Side-chain swaps in a minibinder against a bacterial DUF4031 domain-containing protein

The target is a DUF4031 domain-containing protein from Bacteria.

Target sequence: MAVYVDPIFDHGEKGLWCHLTGESMEELHTFAKQLGLRRIWFQPKSIPHYDLNPYLRQLAVENGAIPLSRKEFVKKVREMKAQWGE

Starting binder sequence: SAENLPDLIYYTETMLELLEDEEYADLEHAFKLFLDVADDENLREYAGEIREMARLFAAAGGRFSEEQKRRFDRSAVRLLRKVERAFEAAQ

Predicted starting complex, target first:
Amino acid sequence: MAVYVDPIFDHGEKGLWCHLTGESMEELHTFAKQLGLRRIWFQPKSIPHYDLNPYLRQLAVENGAIPLSRKEFVKKVREMKAQWGE
Amino acid sequence: SAENLPDLIYYTETMLELLEDEEYADLEHAFKLFLDVADDENLREYAGEIREMARLFAAAGGRFSEEQKRRFDRSAVRLLRKVERAFEAAQ
Repeated sequence: MAVYVDPIFDHGEKGLWCHLTGESMEELHTFAKQLGLRRIWFQPKSIPHYDLNPYLRQLAVENGAIPLSRKEFVKKVREMKAQWGE
Repeated sequence: SAENLPDLIYYTETMLELLEDEEYADLEHAFKLFLDVADDENLREYAGEIREMARLFAAAGGRFSEEQKRRFDRSAVRLLRKVERAFEAAQ
């Protein structure tokens, strides 16, 4: 089981955010719940993910989320989608 | 719309880094993620650059020639400049 975060990126007026994703939706939702996130915040779009602010990103990494660079994150998502048959 | 512009910048910058590294499978994936984030207005506004990049992937056999790399780079840089200007204007 693994979950991943990419780097914090500046979204202007919306603030600083990163993405939390995982190898399966079950793993992602379980980890997010343990982090205190609400399921309704899940975004099933281009990368299935939750948005994390800098505080939650640090908490996620402390609780086992694997930090990746932007390039590594894109590669990991491609690999996961291949495993899902997408 | 302006709300997608930071994500468009993020993926375009990522594409330029992957192009430099010659990681073509990941480059094409980043392009698909860019397209998934773009709304209809974004697709129309940036159609020229998007079409050129898509054409280059279709013509390539899993890697770019030096000419294809230069053409992709020009299109991605032009795209990045346009999106950055739109983002700054929207602040």

All structures and outcomes described here are computed predictions, and none has been tested by experiment.

1. Once Q91L is made, the binder is predicted to grip the target more loosely than the starting design does. Q91, in the loop that ends the binder, only grazes target G12 and E13. The leucine variant cannot be placed reliably on the target, and so faint an original contact does not explain the loss. Q91 stays.

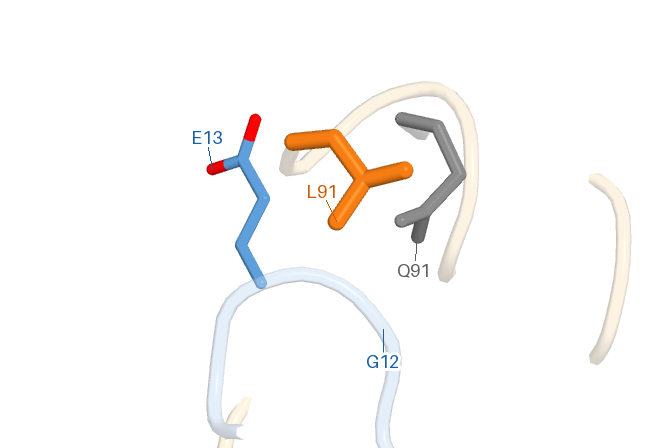
Q91L beside target G12 and E13, with the old side chain in gray, the new one in orange and target residues in blue. Dashes in these pictures mark polar contacts in a single prediction; some don't hold up in repeat predictions, and the text doesn't count them.

2. For Q91Y, the predicted verdict is a large loss against the starting design. A bulky aromatic ring replaces the amide near target G12 and E13, and the modelled complex becomes uncertain. Together with the leucine result, this suggests that the binder's last position is better served by a flexible polar group. The swap is dropped.

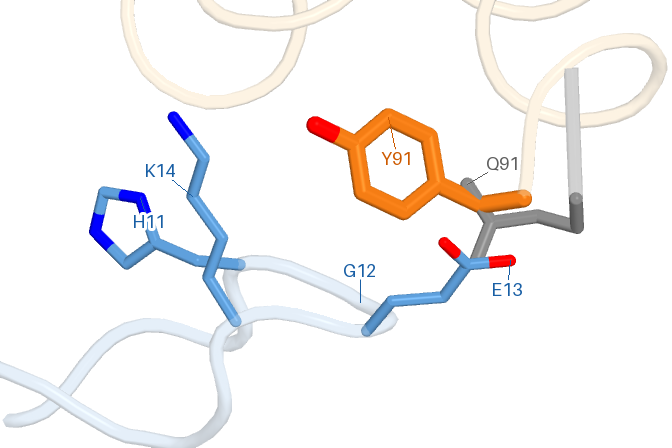
Q91Y laid onto the earlier design's pose, with target H11, G12, E13 and K14.

3. With Y10L, the predicted affinity falls below that of the starting design. Y10, in binder helix 1, hydrogen-bonds to target D6 and rests against target F9 and R70. Leucine is hydrophobic but has neither the hydroxyl nor the flat ring, which probably accounts for the loss, although its own contacts cannot be assigned with confidence. Y10 is retained.

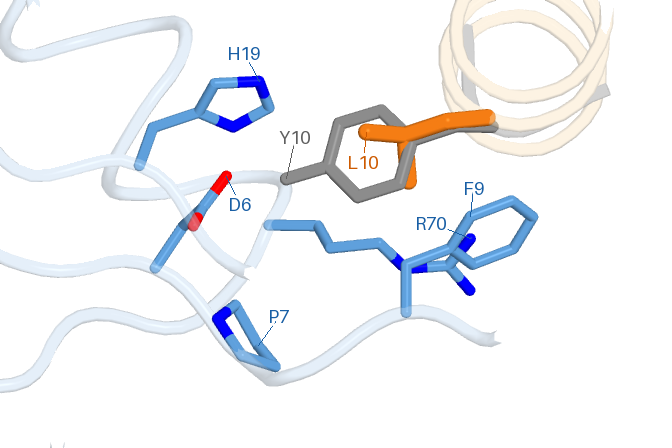
Y10L among target D6, P7, F9, H19 and R70.

4. The L18A variant's affinity is estimated to be far lower than that of the starting design. L18, further along binder helix 1, lies against target K71, whose long aliphatic stem offers a nonpolar surface despite its charged tip. The variant has no dependable bound arrangement, plausibly because a methyl group is too short to cover that surface. Alanine is not adopted.

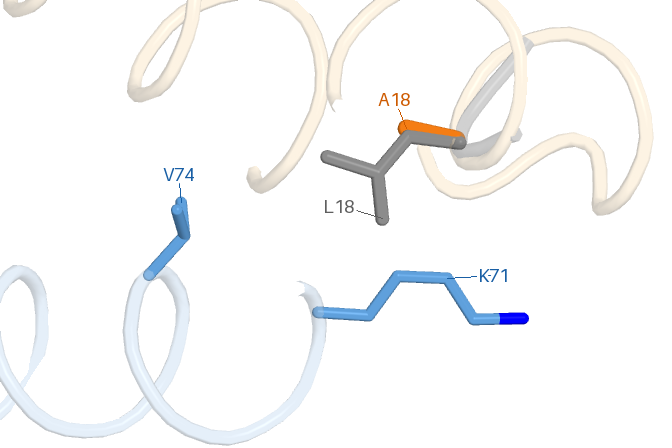
L18A superimposed on the earlier design's pose, with target K71 and V74.

5. Predicted affinity after P6H is reduced relative to the starting design. P6, early in binder helix 1, sits against target H11. Proline is compact and often suits the first turn of a helix, so a larger, polar histidine could disturb either the contact or the local backbone. The variant's placement is too uncertain to tell which, and P6 stays.

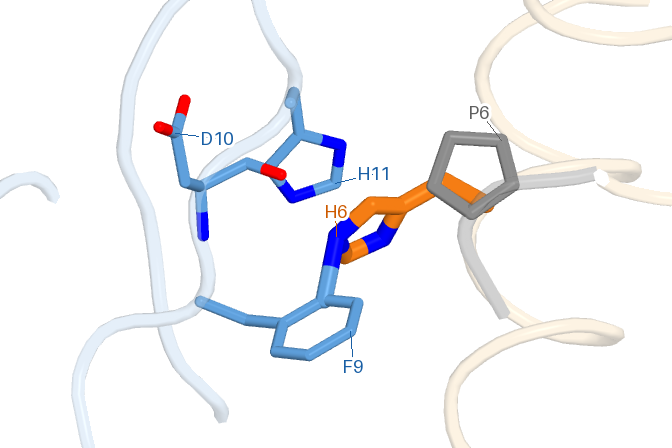
P6H near target F9, D10 and H11.

6. F87L leaves a binder predicted to be about as good as the starting design. F87, in binder helix 4, leans on target H11 and G12, whereas leucine makes no lasting contact with the target. The ring's contact therefore seems dispensable, at least when leucine takes its place. With no advantage, the swap is not carried forward.

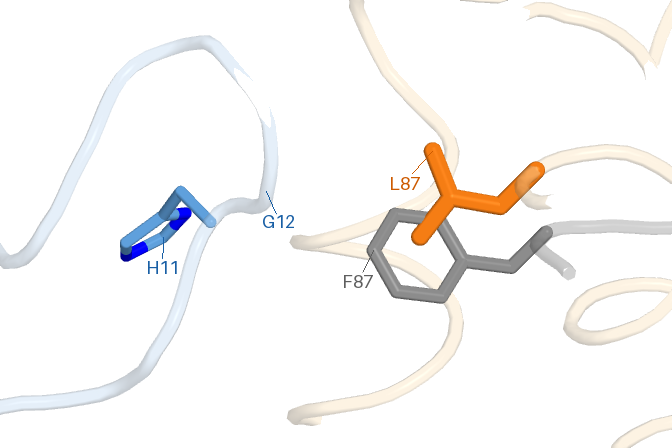
F87L beside target H11 and G12.

7. Once Y10T is made, the binder is expected to hold the target less tightly than the starting design does. Threonine keeps a hydroxyl, but on a much shorter, branched side chain, and no trustworthy pose emerges. It probably cannot reach target D6 or cover target F9 and R70 as tyrosine does, so a hydroxyl alone appears insufficient. The starting design remains the best so far.

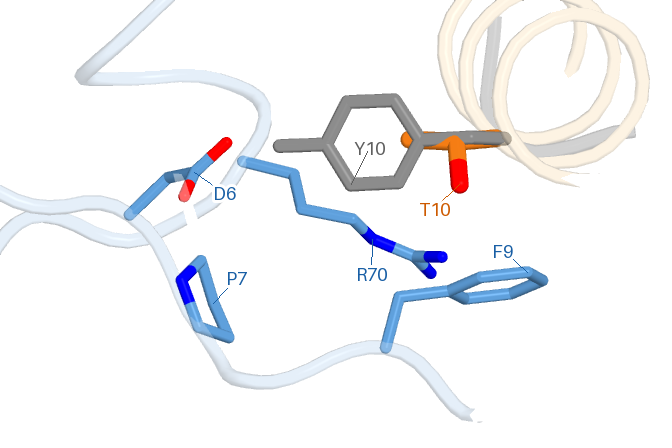
Y10T with target D6, P7, F9 and R70.

8. For F57L, the computed verdict is a gain over the starting design. Position 57 lies in binder helix 3, and neither side chain makes steady contact with the target. Elsewhere, binder P6 now meets target F9, and binder D26 forms a salt bridge with target K75. The effect is presumably indirect, perhaps because the smaller leucine lets the binder's helices settle differently. F57L is carried forward.

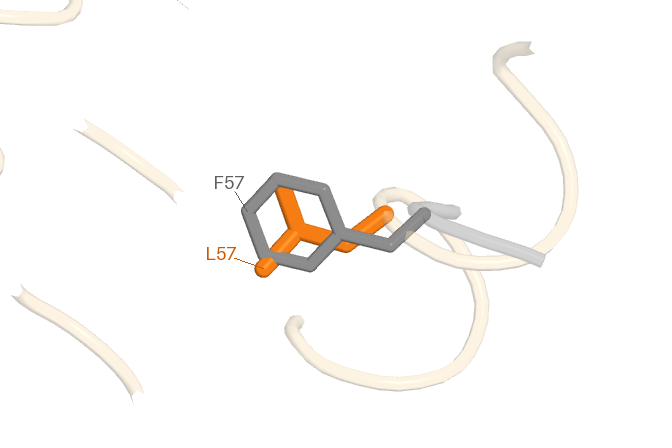
F57L, with no target residue close enough to be drawn.

9. With A25E, the modelled affinity falls relative to the best design so far. A25, in binder helix 2, only brushes target R78, while glutamate forms a salt bridge with it. The contacts do not explain the loss, though an exposed ion pair may fail to repay the cost of shedding water and immobilizing two long side chains. The swap is discarded.

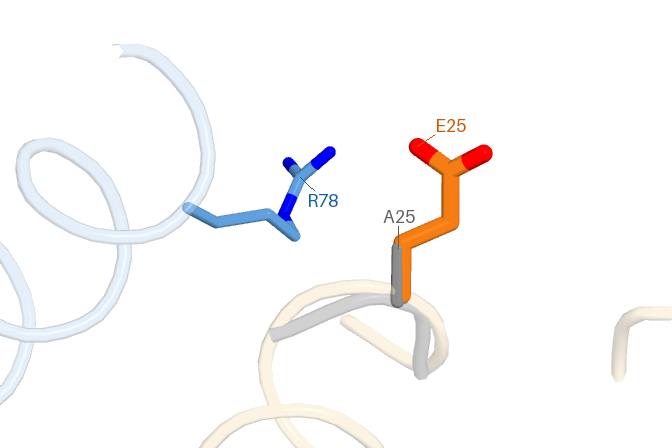
A25E next to target R78.

10. The D7E variant's affinity is estimated to be close to that of the best design so far. D7, in binder helix 1, scarcely reaches target H11. Glutamate, one methylene longer, lies against that histidine and hydrogen-bonds to target H19. The added contacts bring no net benefit, possibly because ordering a more flexible side chain offsets them. D7 is retained.

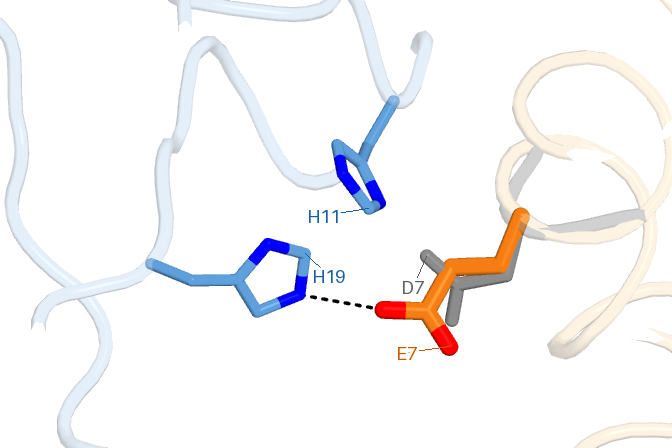
D7E with target H11 and H19.

11. Computed affinity after F87V is reduced compared with the best design so far. Valine gives up the contacts with target H11 and G12. Binder P6 also parts from target F9, although binder D7 gains a hydrogen bond to target H11. Since leucine loses the ring's contacts without penalty, valine's smaller size or poorer fit to a helix may be the cause. F87 stays.

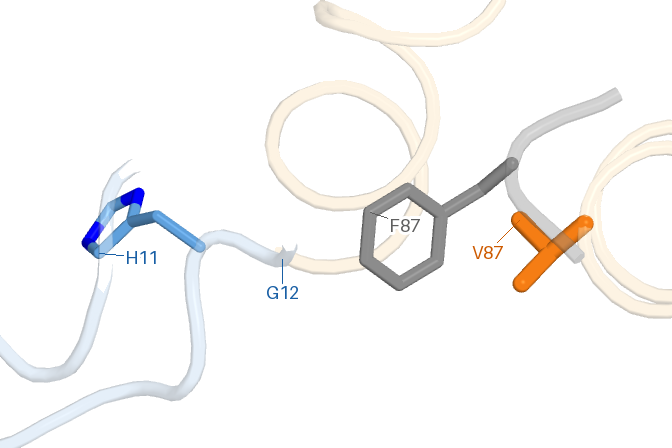
F87V beside target H11 and G12.

12. D26Y+H29F leaves a binder predicted to be much weaker than the best design so far. In binder helix 2, D26 forms salt bridges with target K75 and R78, while H29 nestles against target V74, V77 and R78 and hydrogen-bonds to the backbone of that V74. The pair of swaps removes an acid and adds aromatic bulk, and the variant has no reliable pose. Lost charge pairing or crowding could be responsible, but neither swap can be blamed alone. Both are dropped.

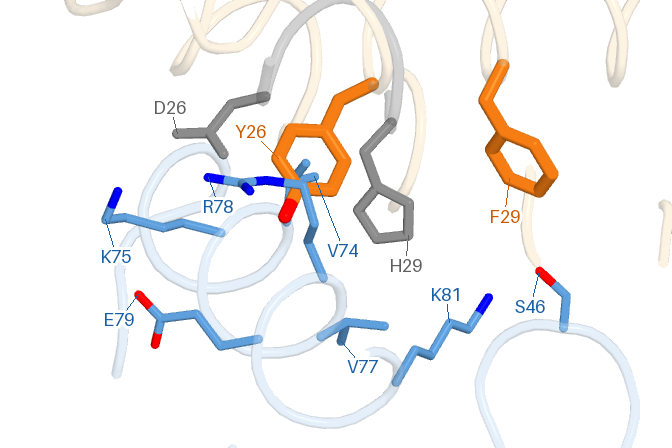
D26Y+H29F laid onto the earlier design's pose, with target S46, V74, K75, V77, R78, E79 and K81.

13. Once A25P+H29M is made, the binder is predicted to grip the target more tightly than the best design so far does. Proline, near the start of binder helix 2, rests on target R78, which alanine hardly reaches. Methionine keeps contact with target V74 and R78 and extends to target K81, giving up histidine's backbone hydrogen bond and its contact with target V77. Binder D26 loses its salt bridge to target K75. Better nonpolar packing along the target's basic side chains may outweigh these losses, though the credit cannot be divided. Both swaps are kept alongside F57L.

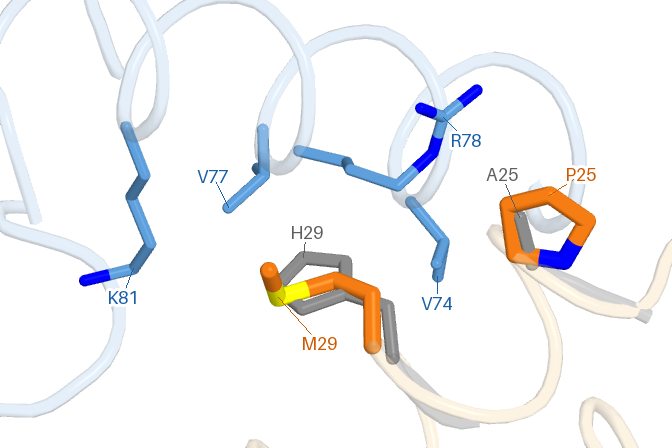
A25P+H29M with target V74, V77, R78 and K81.

14. For Q91H, the predicted verdict is a loss. In the best design so far, binder Q91 hydrogen-bonds to the backbone of target E13. Histidine holds no steady target contact, and binder E3 no longer lies against target K14. Polarity alone is apparently not enough, and the reach and geometry of glutamine's amide may be what leucine, tyrosine and histidine all lack. Q91 is retained.

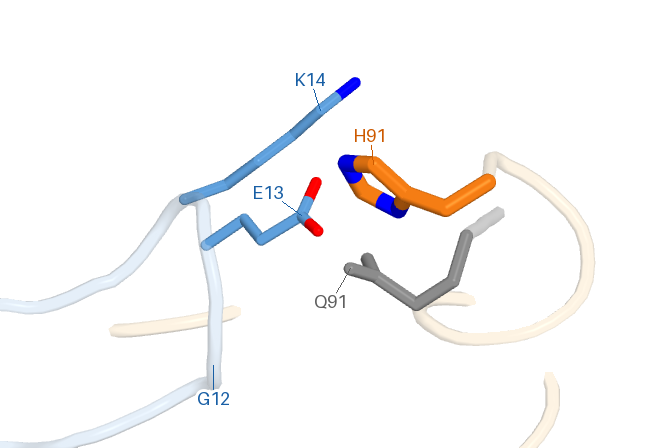
Q91H near target G12, E13 and K14.

15. With Y10E, the predicted affinity falls far below that of the best design so far. Glutamate still touches target F9 and R70, but the hydrogen bond to target D6 is gone. A negative charge near that aspartate is probably repulsive, adding to the cost of losing the ring. As with leucine and threonine, the result suggests a site suited to a ring tipped with a hydrogen-bond donor. Y10 stays.

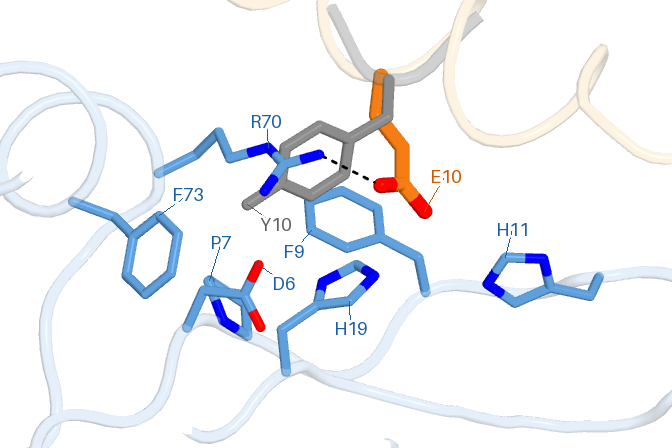
Y10E among target D6, P7, F9, H11, H19, R70 and F73.

16. The I9F variant's affinity is estimated to be far lower than that of the best design so far. Either side chain at this position in binder helix 1 contacts target F9. Elsewhere, however, packing is lost between binder E3 and target K14 and between binder E17 and target K71, as is the hydrogen bond from binder Q91 to target E13. The larger ring may shift the binder enough to loosen these distant contacts. The swap is discarded.

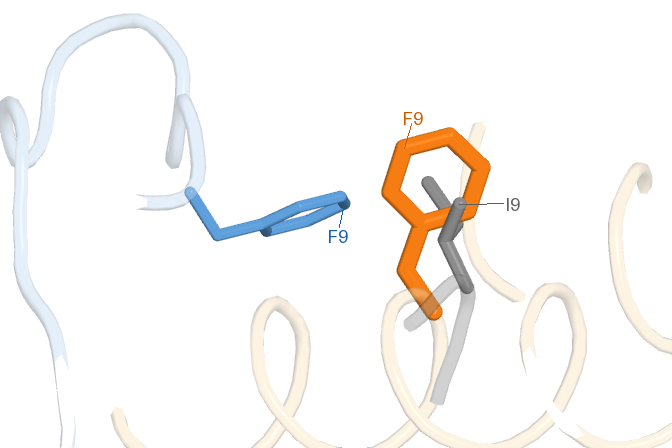
The binder's I9F swap beside target F9.

17. Predicted affinity after L18F is improved over the best design so far. Where leucine meets only target K71, phenylalanine spans target K71, V74 and K75. Binder E23 gains salt bridges with both lysines, and binder D26 regains its bridge to target K75, while binder E3 loses its packing against target K14. The ring seems to fill a nonpolar patch formed by the valine and the lysine stems, which also fits the large loss with alanine. L18F is carried forward.

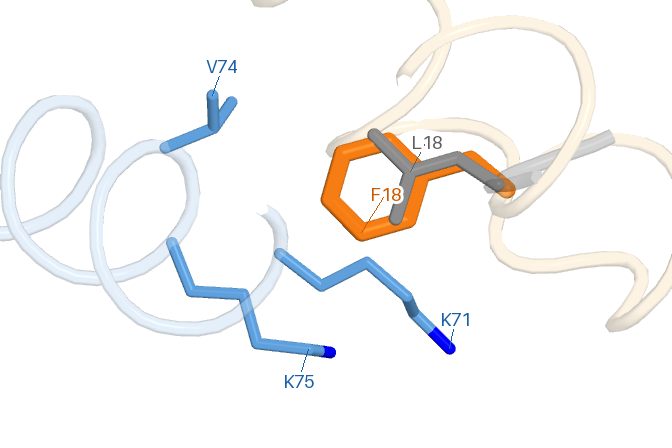
L18F with target K71, V74 and K75.

18. F87R leaves a binder expected to be weaker than the best design so far. Arginine trades the contacts with target H11 and G12 for a hydrogen bond to the backbone of target D10. Binder T14 and L33 lose touch with target K71 and V77, respectively, and binder Q91 loses its hydrogen bond to target E13. Taken with leucine and valine, this suggests a preference for a fairly large hydrophobic residue. F87 is retained.

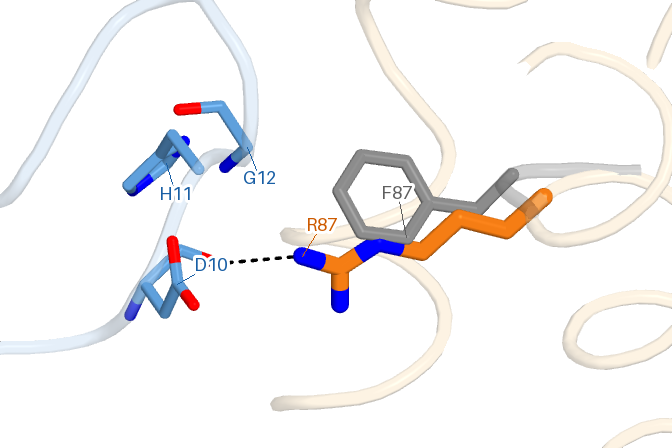
F87R near target D10, H11 and G12.

19. Once V37L is made, the binder is predicted to grip the target far more loosely than the best design so far does. V37, in binder helix 2, makes only glancing contact with target S46, and the variant cannot be positioned with confidence. That contact does not explain so large a loss, though the longer leucine might crowd the target or the binder's own helices. V37 stays.

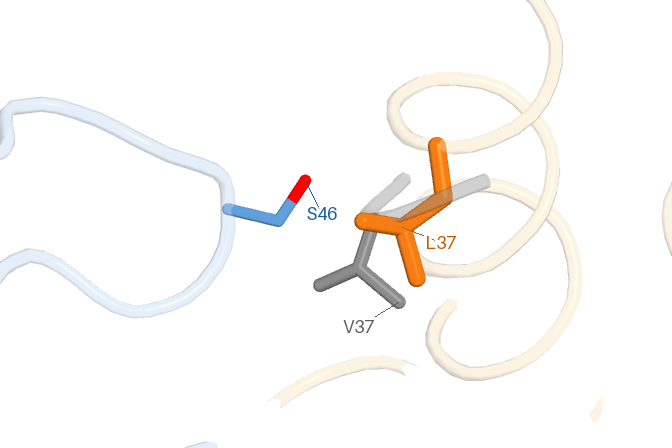
V37L beside target S46.

The best design overall is design 17, which carries L18F+A25P+H29M+F57L. It is predicted to bind far better than the starting design, and its interface is modelled with confidence.

Final binder sequence: SAENLPDLIYYTETMLEFLEDEEYPDLEMAFKLFLDVADDENLREYAGEIREMARLLAAAGGRFSEEQKRRFDRSAVRLLRKVERAFEAAQ

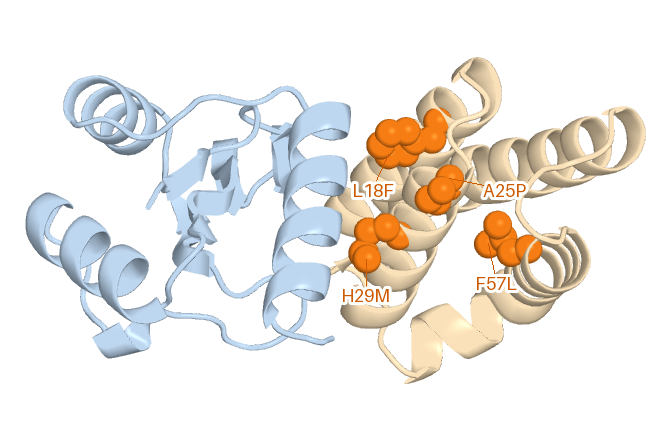
The whole final complex, with the target in pale blue, the binder in pale orange and the side chains that differ from the start as orange spheres.

The predictions favor a binder that meets the target's basic helical stretch, from R70 to K81, with nonpolar side chains bordered by acids. An aromatic ring at binder position 18 covers target K71, V74 and K75. Binder P25 and M29, favored as a pair, continue the packing toward target R78 and K81, and binder L33 covers target I47, V74 and V77. Around them, binder E13 and E17 pair with target R70, and binder D21, E23 and D26 share target K71, K75 and R78, although no swap isolates the worth of these salt bridges.

Against target D6 to K14, the predictions favor tyrosine at binder position 10, for its ring and its hydrogen bond to target D6, with the compact P6 and aliphatic I9 of the binder alongside. They also favor a sizeable hydrophobic residue at binder position 87, glutamine at 91 and, away from the interface, leucine over phenylalanine at 57.

The binder changes most strongly disfavored are an acid at position 10, truncation to alanine at 18, the bulkier replacements I9F, V37L and Q91Y, and the aromatic pair D26Y+H29F. An extra salt bridge or hydrogen bond, as with glutamate at binder position 25 or 7, is not in itself enough to raise the predicted affinity.